Student: Here is the target, a STAS/SEC14 domain-containing protein from Sphingomonas: MTLIPIADDPAFAAGIDPATRRLDFALFGHWDLPTVTRFETAIRATVARLPSLGIRPGDQVALFDTTRFTVQSPDVLAALGRIASDPRVTSRRIALVLASALLRMQAKRAMPHLAFFDSRDAALGWLAGNEPPPA

And here is the starting minibinder, 74 residues long: MSLEDELREILKQFLTEEDIEFFFDKFRRKFPDVSIEDFLKKLKRKMPGYGSISDFVEDLFDRVFDDDDDFDFV

Here is the predicted structure of the unmutated complex.
């Protein structure tokens, strides 16, 4: 029901919903590379908590709420793409919730393997099932 | 310099040439009878309502990639 908070940063928040085995991230604003470094640390800390919650790392799903995330520089997107592909922190399903068509274009270039959604509810429904992501 | 040229210069900071051309191809498919210059002029007249150039560009992309066919923008 309530997320277990892992990180609360001016640029992002990170938590775990153990009932649905879901990592929950919210990203805010315009980032620089030091912010990506802090975010990667938060992701690692979040994944590191999974065994204590009875969740095998890699069995979780992840939701990234980017509805308040703006256009980013190519360097930031490349760094985020590397993190999204890192097998040590990756999830069984990764959903990205976006409000911006420009950010969607950037993200599809950098992280084409993620599933993209216009609403949190659609993303949560997909993360709970096995159906293919919407087109 | 045209508004299209100005937009291209802005977009180069964030997108590859392929993505920029994809945007213009999408525009031409969605609004085949609309001049990009006239479209940008109308959108630019709303500039006082945008907080930044990034807001303008984000709104432009949202309108072009919106599945609703909104001819009022023409």
């Amino acid at each position: 029901m309530t997320l277990i908070p892992i990180a609360d940063d001016p640029a992002f928040a990170a938590g775990i919903d153990p009932a649905t085995r879901r990592l929950d991230f919210a990203l805010f604003g315009h980032w620089d590379l030091p912010t990506v470094t802090r975010f990667e640390t938060a992701i690692r800390a979040t994944v590191a908590r999974l065994p204590s919650l009875g969740i095998r790392p890699g069995d979780q799903v992840a939701l990234f709420d980017t509805t308040r995330f703006t256009v980013q520089s190519p360097d930031v997107l490349a760094a985020l793409g590397r993190i999204a592909s890192d097998p040590r922190v990756t999830s069984r399903r990764i959903a990205l919730v976006l409000a911006s068509a420009l950010l969607r274009m950037q993200a599809k270039r950098a992280m084409p393997h993620l599933a993209f959604f216009d609403s949190r509810d659609a993303a949560l429904g997909w993360l709970a099932g096995n159906e293919p992501p919407p087109a | 310099m045209s508004l299209e040229d100005e937009l291209r210069e802005i977009l180069k900071q964030f997108l590859t040439e392929e993505d920029i051309e994809f945007f213009f191809d999408k525009f031409r498919r969605k609004f085949p009878d609309v001049s990009i210059e006239d479209f940008l002029k109308k959108l630019k007249r709303k500039m006082p309502g945008y907080g930044s150039i990034s807001d303008f560009v984000e709104d432009l992309f949202d309108r072009v990639f919106d599945d609703d066919d909104d001819f009022d923008f023409v």

Where do they meet?

Tutor: The target offers helical residues P74, A101, L102, M105, Q106 and R109, and loop residues H30, T70, V71, Q72, S73, A99 and S100. The binder faces them with helices 1, 2 and 4 and the loop after helix 1. All structures and outcomes here are computed, not measured. Each mutant is compared with the template, the best design so far.

Student: Is the V57→L/E58→V mutant a stronger binder than the starting design?

Tutor: Yes, it is predicted to be stronger, and becomes the template. In helix 4, V57 rested against target L102 and E58 hydrogen-bonded to the target's V71 backbone. Now L57 only grazes L102, and V58 grazes S100 and L102. Removing a charge beside a greasy patch may help, but these light contacts don't explain the gain.

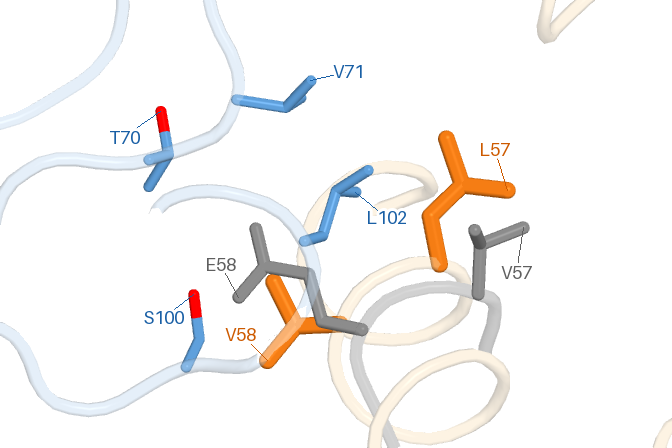
V57→L/E58→V near target V71, S100 and L102, with old side chains gray, new ones orange and target residues blue. In every panel, a dashed line is a polar contact in that particular model; the text follows the consensus of the predictions, so the two can differ.

Student: Would you expect L15→A to loosen the binder's hold?

Tutor: Yes, drastically: the prediction no longer places the binder reliably. From its loop, L15 nestles against target L102 and M105, and alanine is probably too short to fill that space.

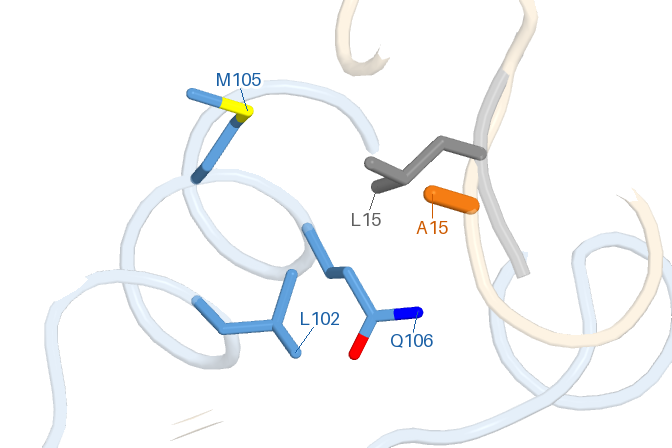
L15→A laid onto the template's pose, beside target L102, M105 and Q106.

Student: Does S54→H strengthen or weaken the complex?

Tutor: It strengthens the modelled complex, so we keep it. In helix 4, serine hardly reached target V71, whereas histidine lies against both V71 and H30. The larger ring probably covers surface that serine left open.

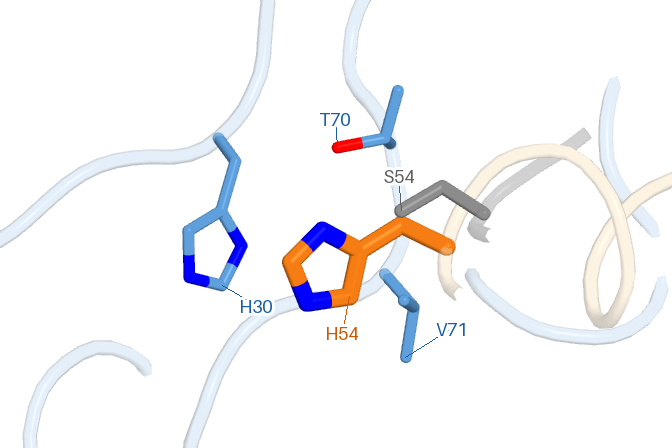
S54→H with target H30, T70 and V71.

Student: How does F14→H/F61→T change affinity?

Tutor: Predicted affinity falls sharply, and no dependable pose remains. F14, in helix 1, sits on target V71 and Q72, with its backbone hydrogen-bonded to Q106. F61, in helix 4, covers target L102 and M105. Both replacements are more polar, and either could be responsible.

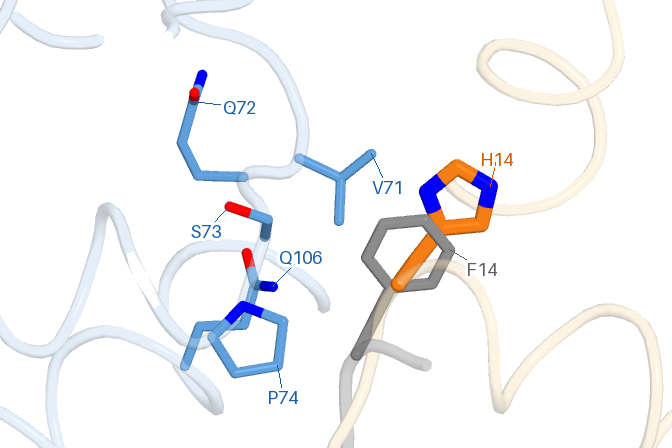
F14→H near target V71, Q72 and Q106.

Student: Is F14→L/V74→M a stronger binder than the template?

Tutor: No, it is predicted to be about equivalent, so the template stays. L14 loses target Q72 but retains V71 and the backbone bond to Q106, suggesting that a ring is optional here. The binder's loop residue 74 makes no lasting target contact before or after.

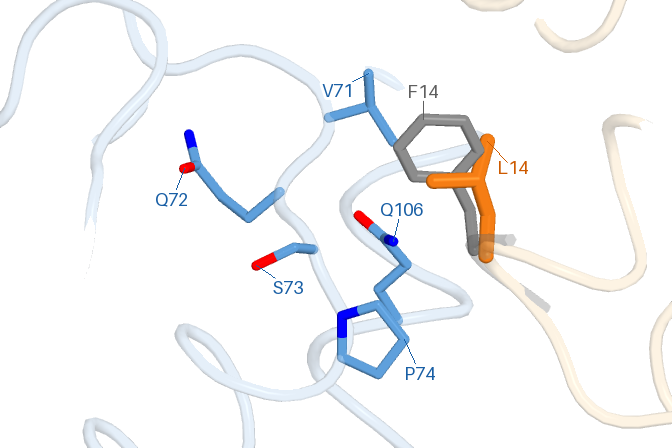
F14→L near target V71, Q72 and Q106.

Student: Would you expect V58→D/F61→L to loosen the hold?

Tutor: Yes, the computed hold is far looser, with no settled pose. V58 brushes target V71, S100 and L102, mostly nonpolar company for an aspartate. Leucine at 61 stays greasy but lacks the broad face that phenylalanine lays on L102 and M105.

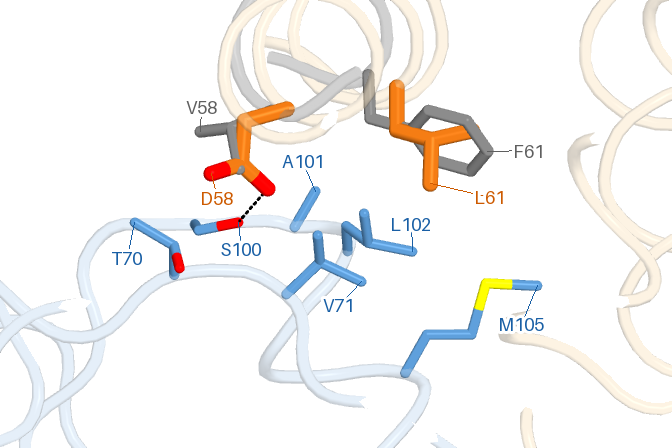
V58→D/F61→L near target V71, S100, L102 and M105.

Student: Does T16→A/D62→N strengthen or weaken the complex?

Tutor: It is predicted to strengthen it, and both mutations enter the template. Loop residue 16 leans on target R109 before and after. In helix 4, D62 hydrogen-bonded to the target's A101 backbone, while N62 bonds to the backbone of both A99 and A101. An amide can donate as well as accept hydrogen bonds, which may explain the gain, though neither mutation appears alone.

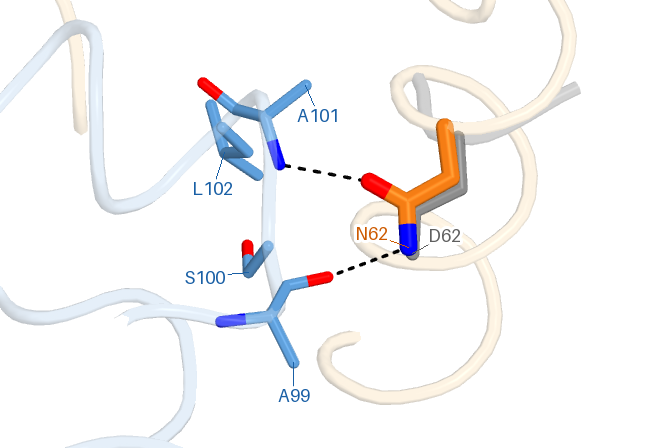
D62→N beside target A99, S100 and A101.

Student: How does E18→A/F61→A change affinity?

Tutor: It probably lowers it greatly, and the binder's placement becomes uncertain. E18, in helix 2, only skims target R109, so stripping the F61 ring from L102 and M105 is the likelier cause.

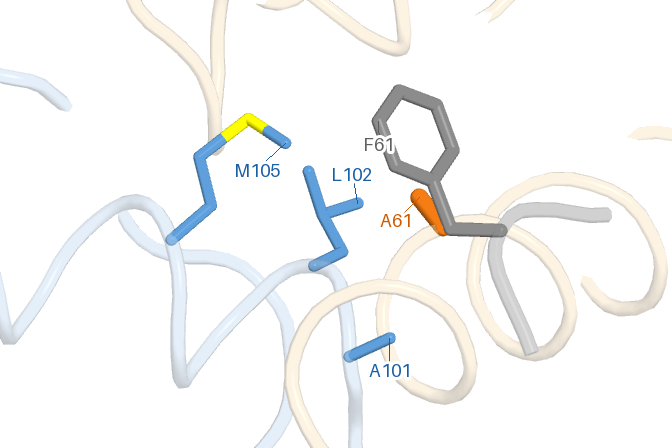
F61→A laid onto the template's pose, beside target A101, L102 and M105.

Student: Is Q13→A/L15→V a stronger binder?

Tutor: No, it is predicted to be weaker. Residue 13, in helix 1, just touches target P74 either way. V15 merely grazes L102, M105 and Q106, where leucine fitted snugly against the first two. Together with L15→A, this suggests that position 15 needs leucine's reach.

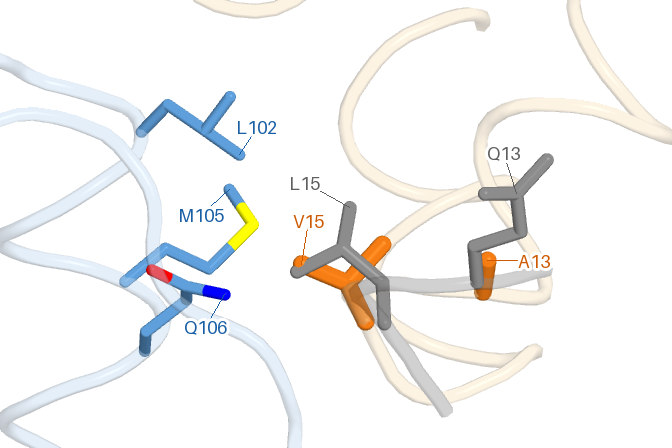
Q13→A/L15→V with target L102, M105 and Q106.

Student: Would you expect F14→N/F61→T to loosen the hold?

Tutor: Yes, severely, and the model finds no convincing pose. Small polar groups replace the rings on target V71 and Q72 and on L102 and M105, presumably sacrificing nonpolar burial at both spots.

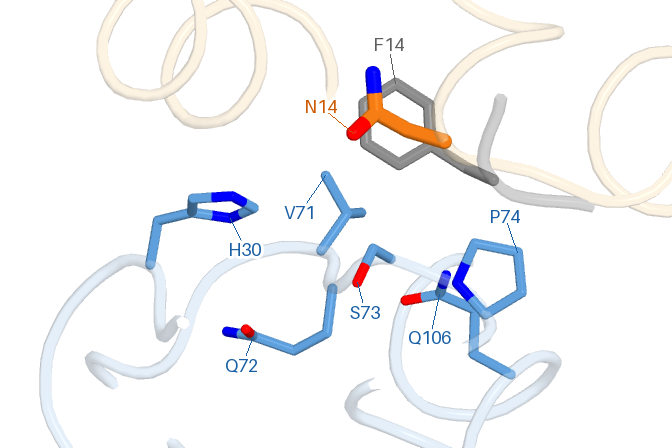
F14→N near target V71, Q72 and Q106.

Student: Does F22→E strengthen or weaken the complex?

Tutor: Neither, in the prediction, so the template is unchanged. This helix 2 position rests on target M105 with either residue. Glutamate's methylene groups may supply enough contact while its charge stays exposed.

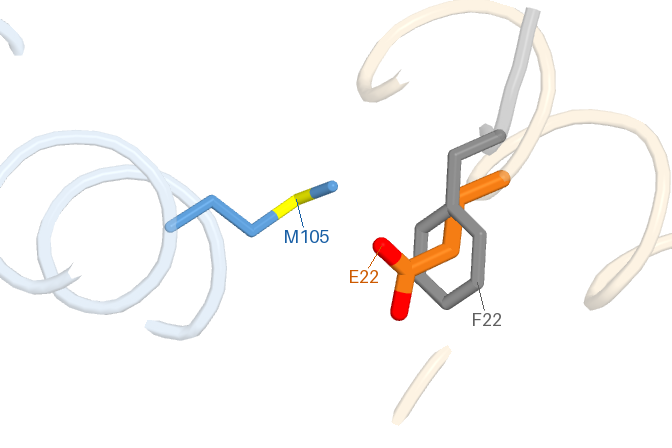
F22→E against target M105.

Student: How does A16→N/F61→L change affinity?

Tutor: Expected affinity drops steeply, with no trustworthy pose. Asparagine might fit poorly where A16 meets target R109, but this is also another poor result with leucine replacing the ring on L102 and M105.

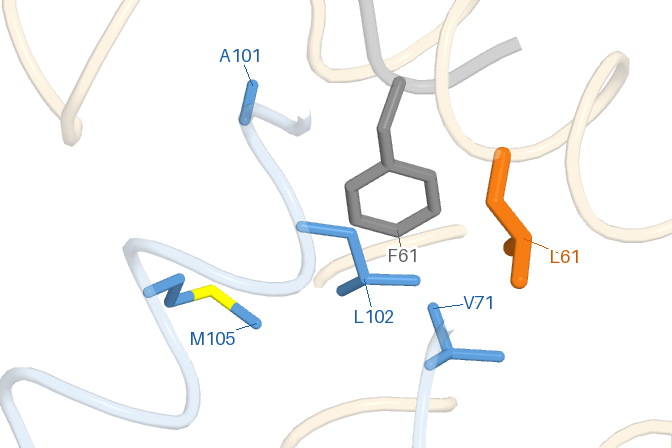
F61→L near target A101, L102 and M105.

Student: Is F14→R/D19→L a stronger binder?

Tutor: No, it is modelled as far weaker and lacks a clear pose. D19, in helix 2, lies against target M105 and forms a salt bridge with R109, which leucine cannot do. Arginine also brings a charge to where F14 covers V71. Either change could be costly.

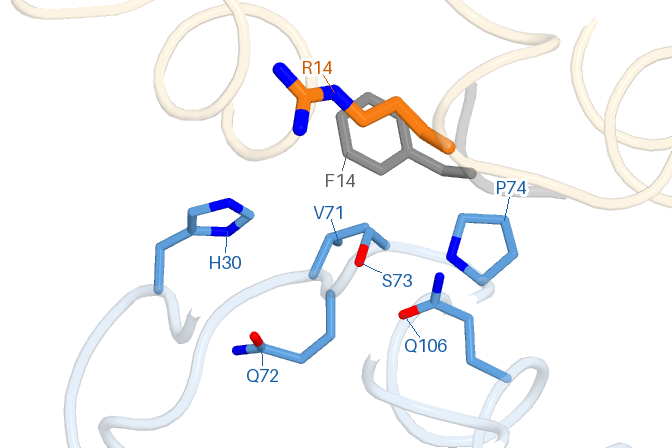
F14→R near target V71, Q72 and Q106.

Student: Would you expect F61→I/N62→I to loosen the hold?

Tutor: Yes, the predicted hold is much looser and the placement unreliable. Isoleucine at 61 offers target L102 and M105 a smaller, branched surface. At 62, its side chain cannot hydrogen-bond to the backbone of A99 or A101.

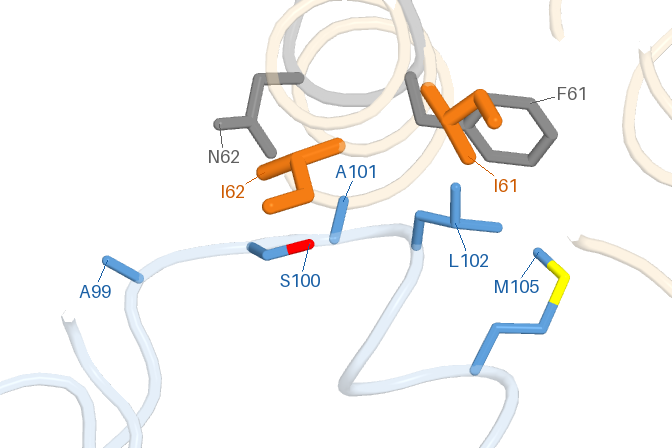
F61→I/N62→I laid onto the template's pose, beside target A99, A101, L102 and M105.

Student: Does D19→Y/F61→V strengthen or weaken the complex?

Tutor: It greatly weakens the computed complex, leaving the pose in doubt. Tyrosine removes the charge that pairs with target R109, and valine shrinks the cover over L102 and M105. Their effects can't be separated.

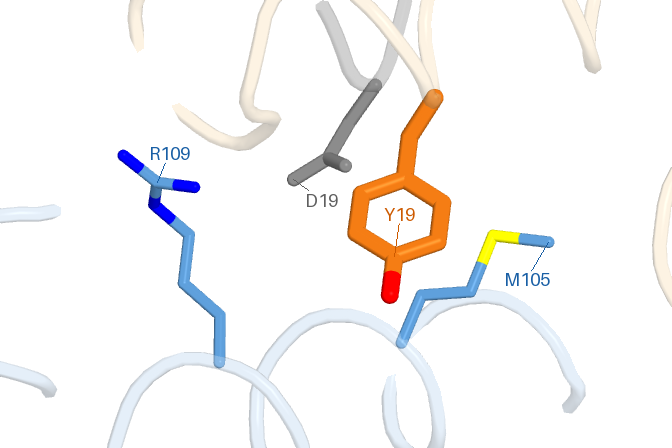
D19→Y near target M105 and R109.

Student: How does Q13→V/F14→V change affinity?

Tutor: It probably lowers it. Residue 13 still only brushes target P74. V14 keeps V71 and the backbone bond to Q106 but loses Q72. Leucine lost Q72 without apparent cost, so that cannot be the whole explanation. Valine's smaller size, or the poor fit of two beta-branched residues in a helix, may matter.

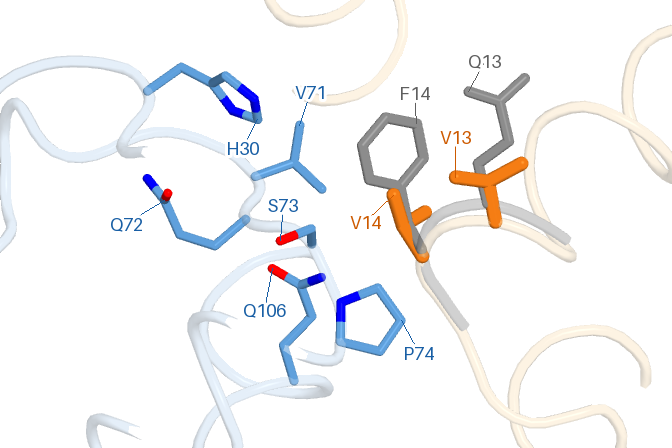
Q13→V/F14→V near target V71, Q72, P74 and Q106.

Student: Is F14→Y/F22→E a stronger binder?

Tutor: Yes, it is predicted to be stronger, and the template takes both mutations. Y14 retains target V71, Q72 and the backbone bond to Q106, and E22 still rests on M105. Since F22→E alone made little difference, tyrosine is the likely source, although the unchanged contacts don't reveal why.

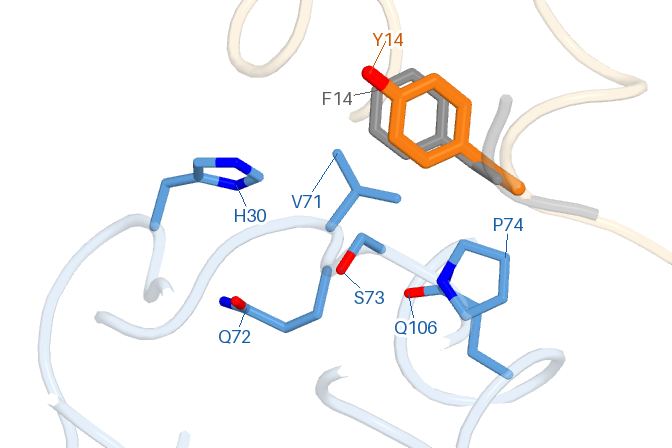
F14→Y near target V71, Q72 and Q106.

Student: Would you expect F61→M/N62→S to loosen the hold?

Tutor: Yes, the modelled hold is far looser, without a credible pose. Flexible methionine may be a poor substitute for a flat ring on target L102 and M105, and serine may be too short to bridge A99 and A101.

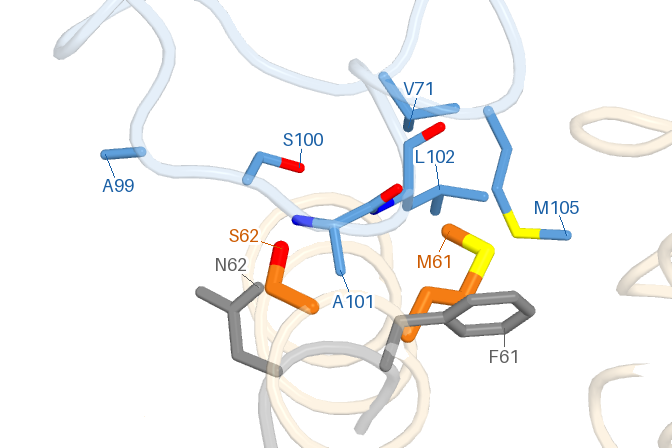
F61→M/N62→S laid onto the template's pose, beside target A99, A101, L102 and M105.

Student: Which design comes out best overall?

Tutor: The one carrying F14→Y/T16→A/F22→E/S54→H/V57→L/E58→V/D62→N. It is predicted to bind far better than the start, with a confidently modelled interface: MSLEDELREILKQYLAEEDIEEFFDKFRRKFPDVSIEDFLKKLKRKMPGYGSIHDFLVDLFNRVFDDDDDFDFV

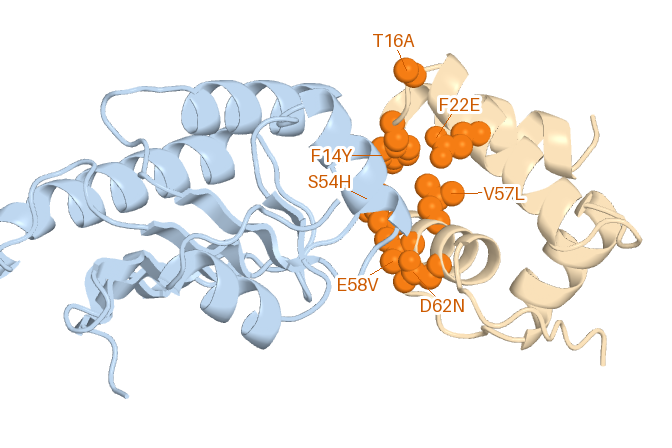
The whole final complex, with the target pale blue, the binder pale orange and side chains that differ from the start as orange spheres.

Student: So what does this target want from a binder?

Tutor: The predictions favor a hydrophobic core over target L102 and M105, built from binder L15 and F61, with F65 alongside on A101 and M105. Every mutant replacing F61 fares far worse, though each also carries a second mutation.

Around target V71, they favor a large uncharged residue at binder position 14, with tyrosine the best tried, and histidine at 54, which also reaches H30 and T70. Valine at 58 rests on T70 in the final design.

The favored polar contacts are binder N62 with the target's A99 and A101 backbone, and binder D19 with target R109, although neither position is varied alone. Position 22 accepts phenylalanine or glutamate. The predictions argue against shortening L15 or giving up the ring at 61 and, less certainly, against small or charged residues at 14 and an acid at 58.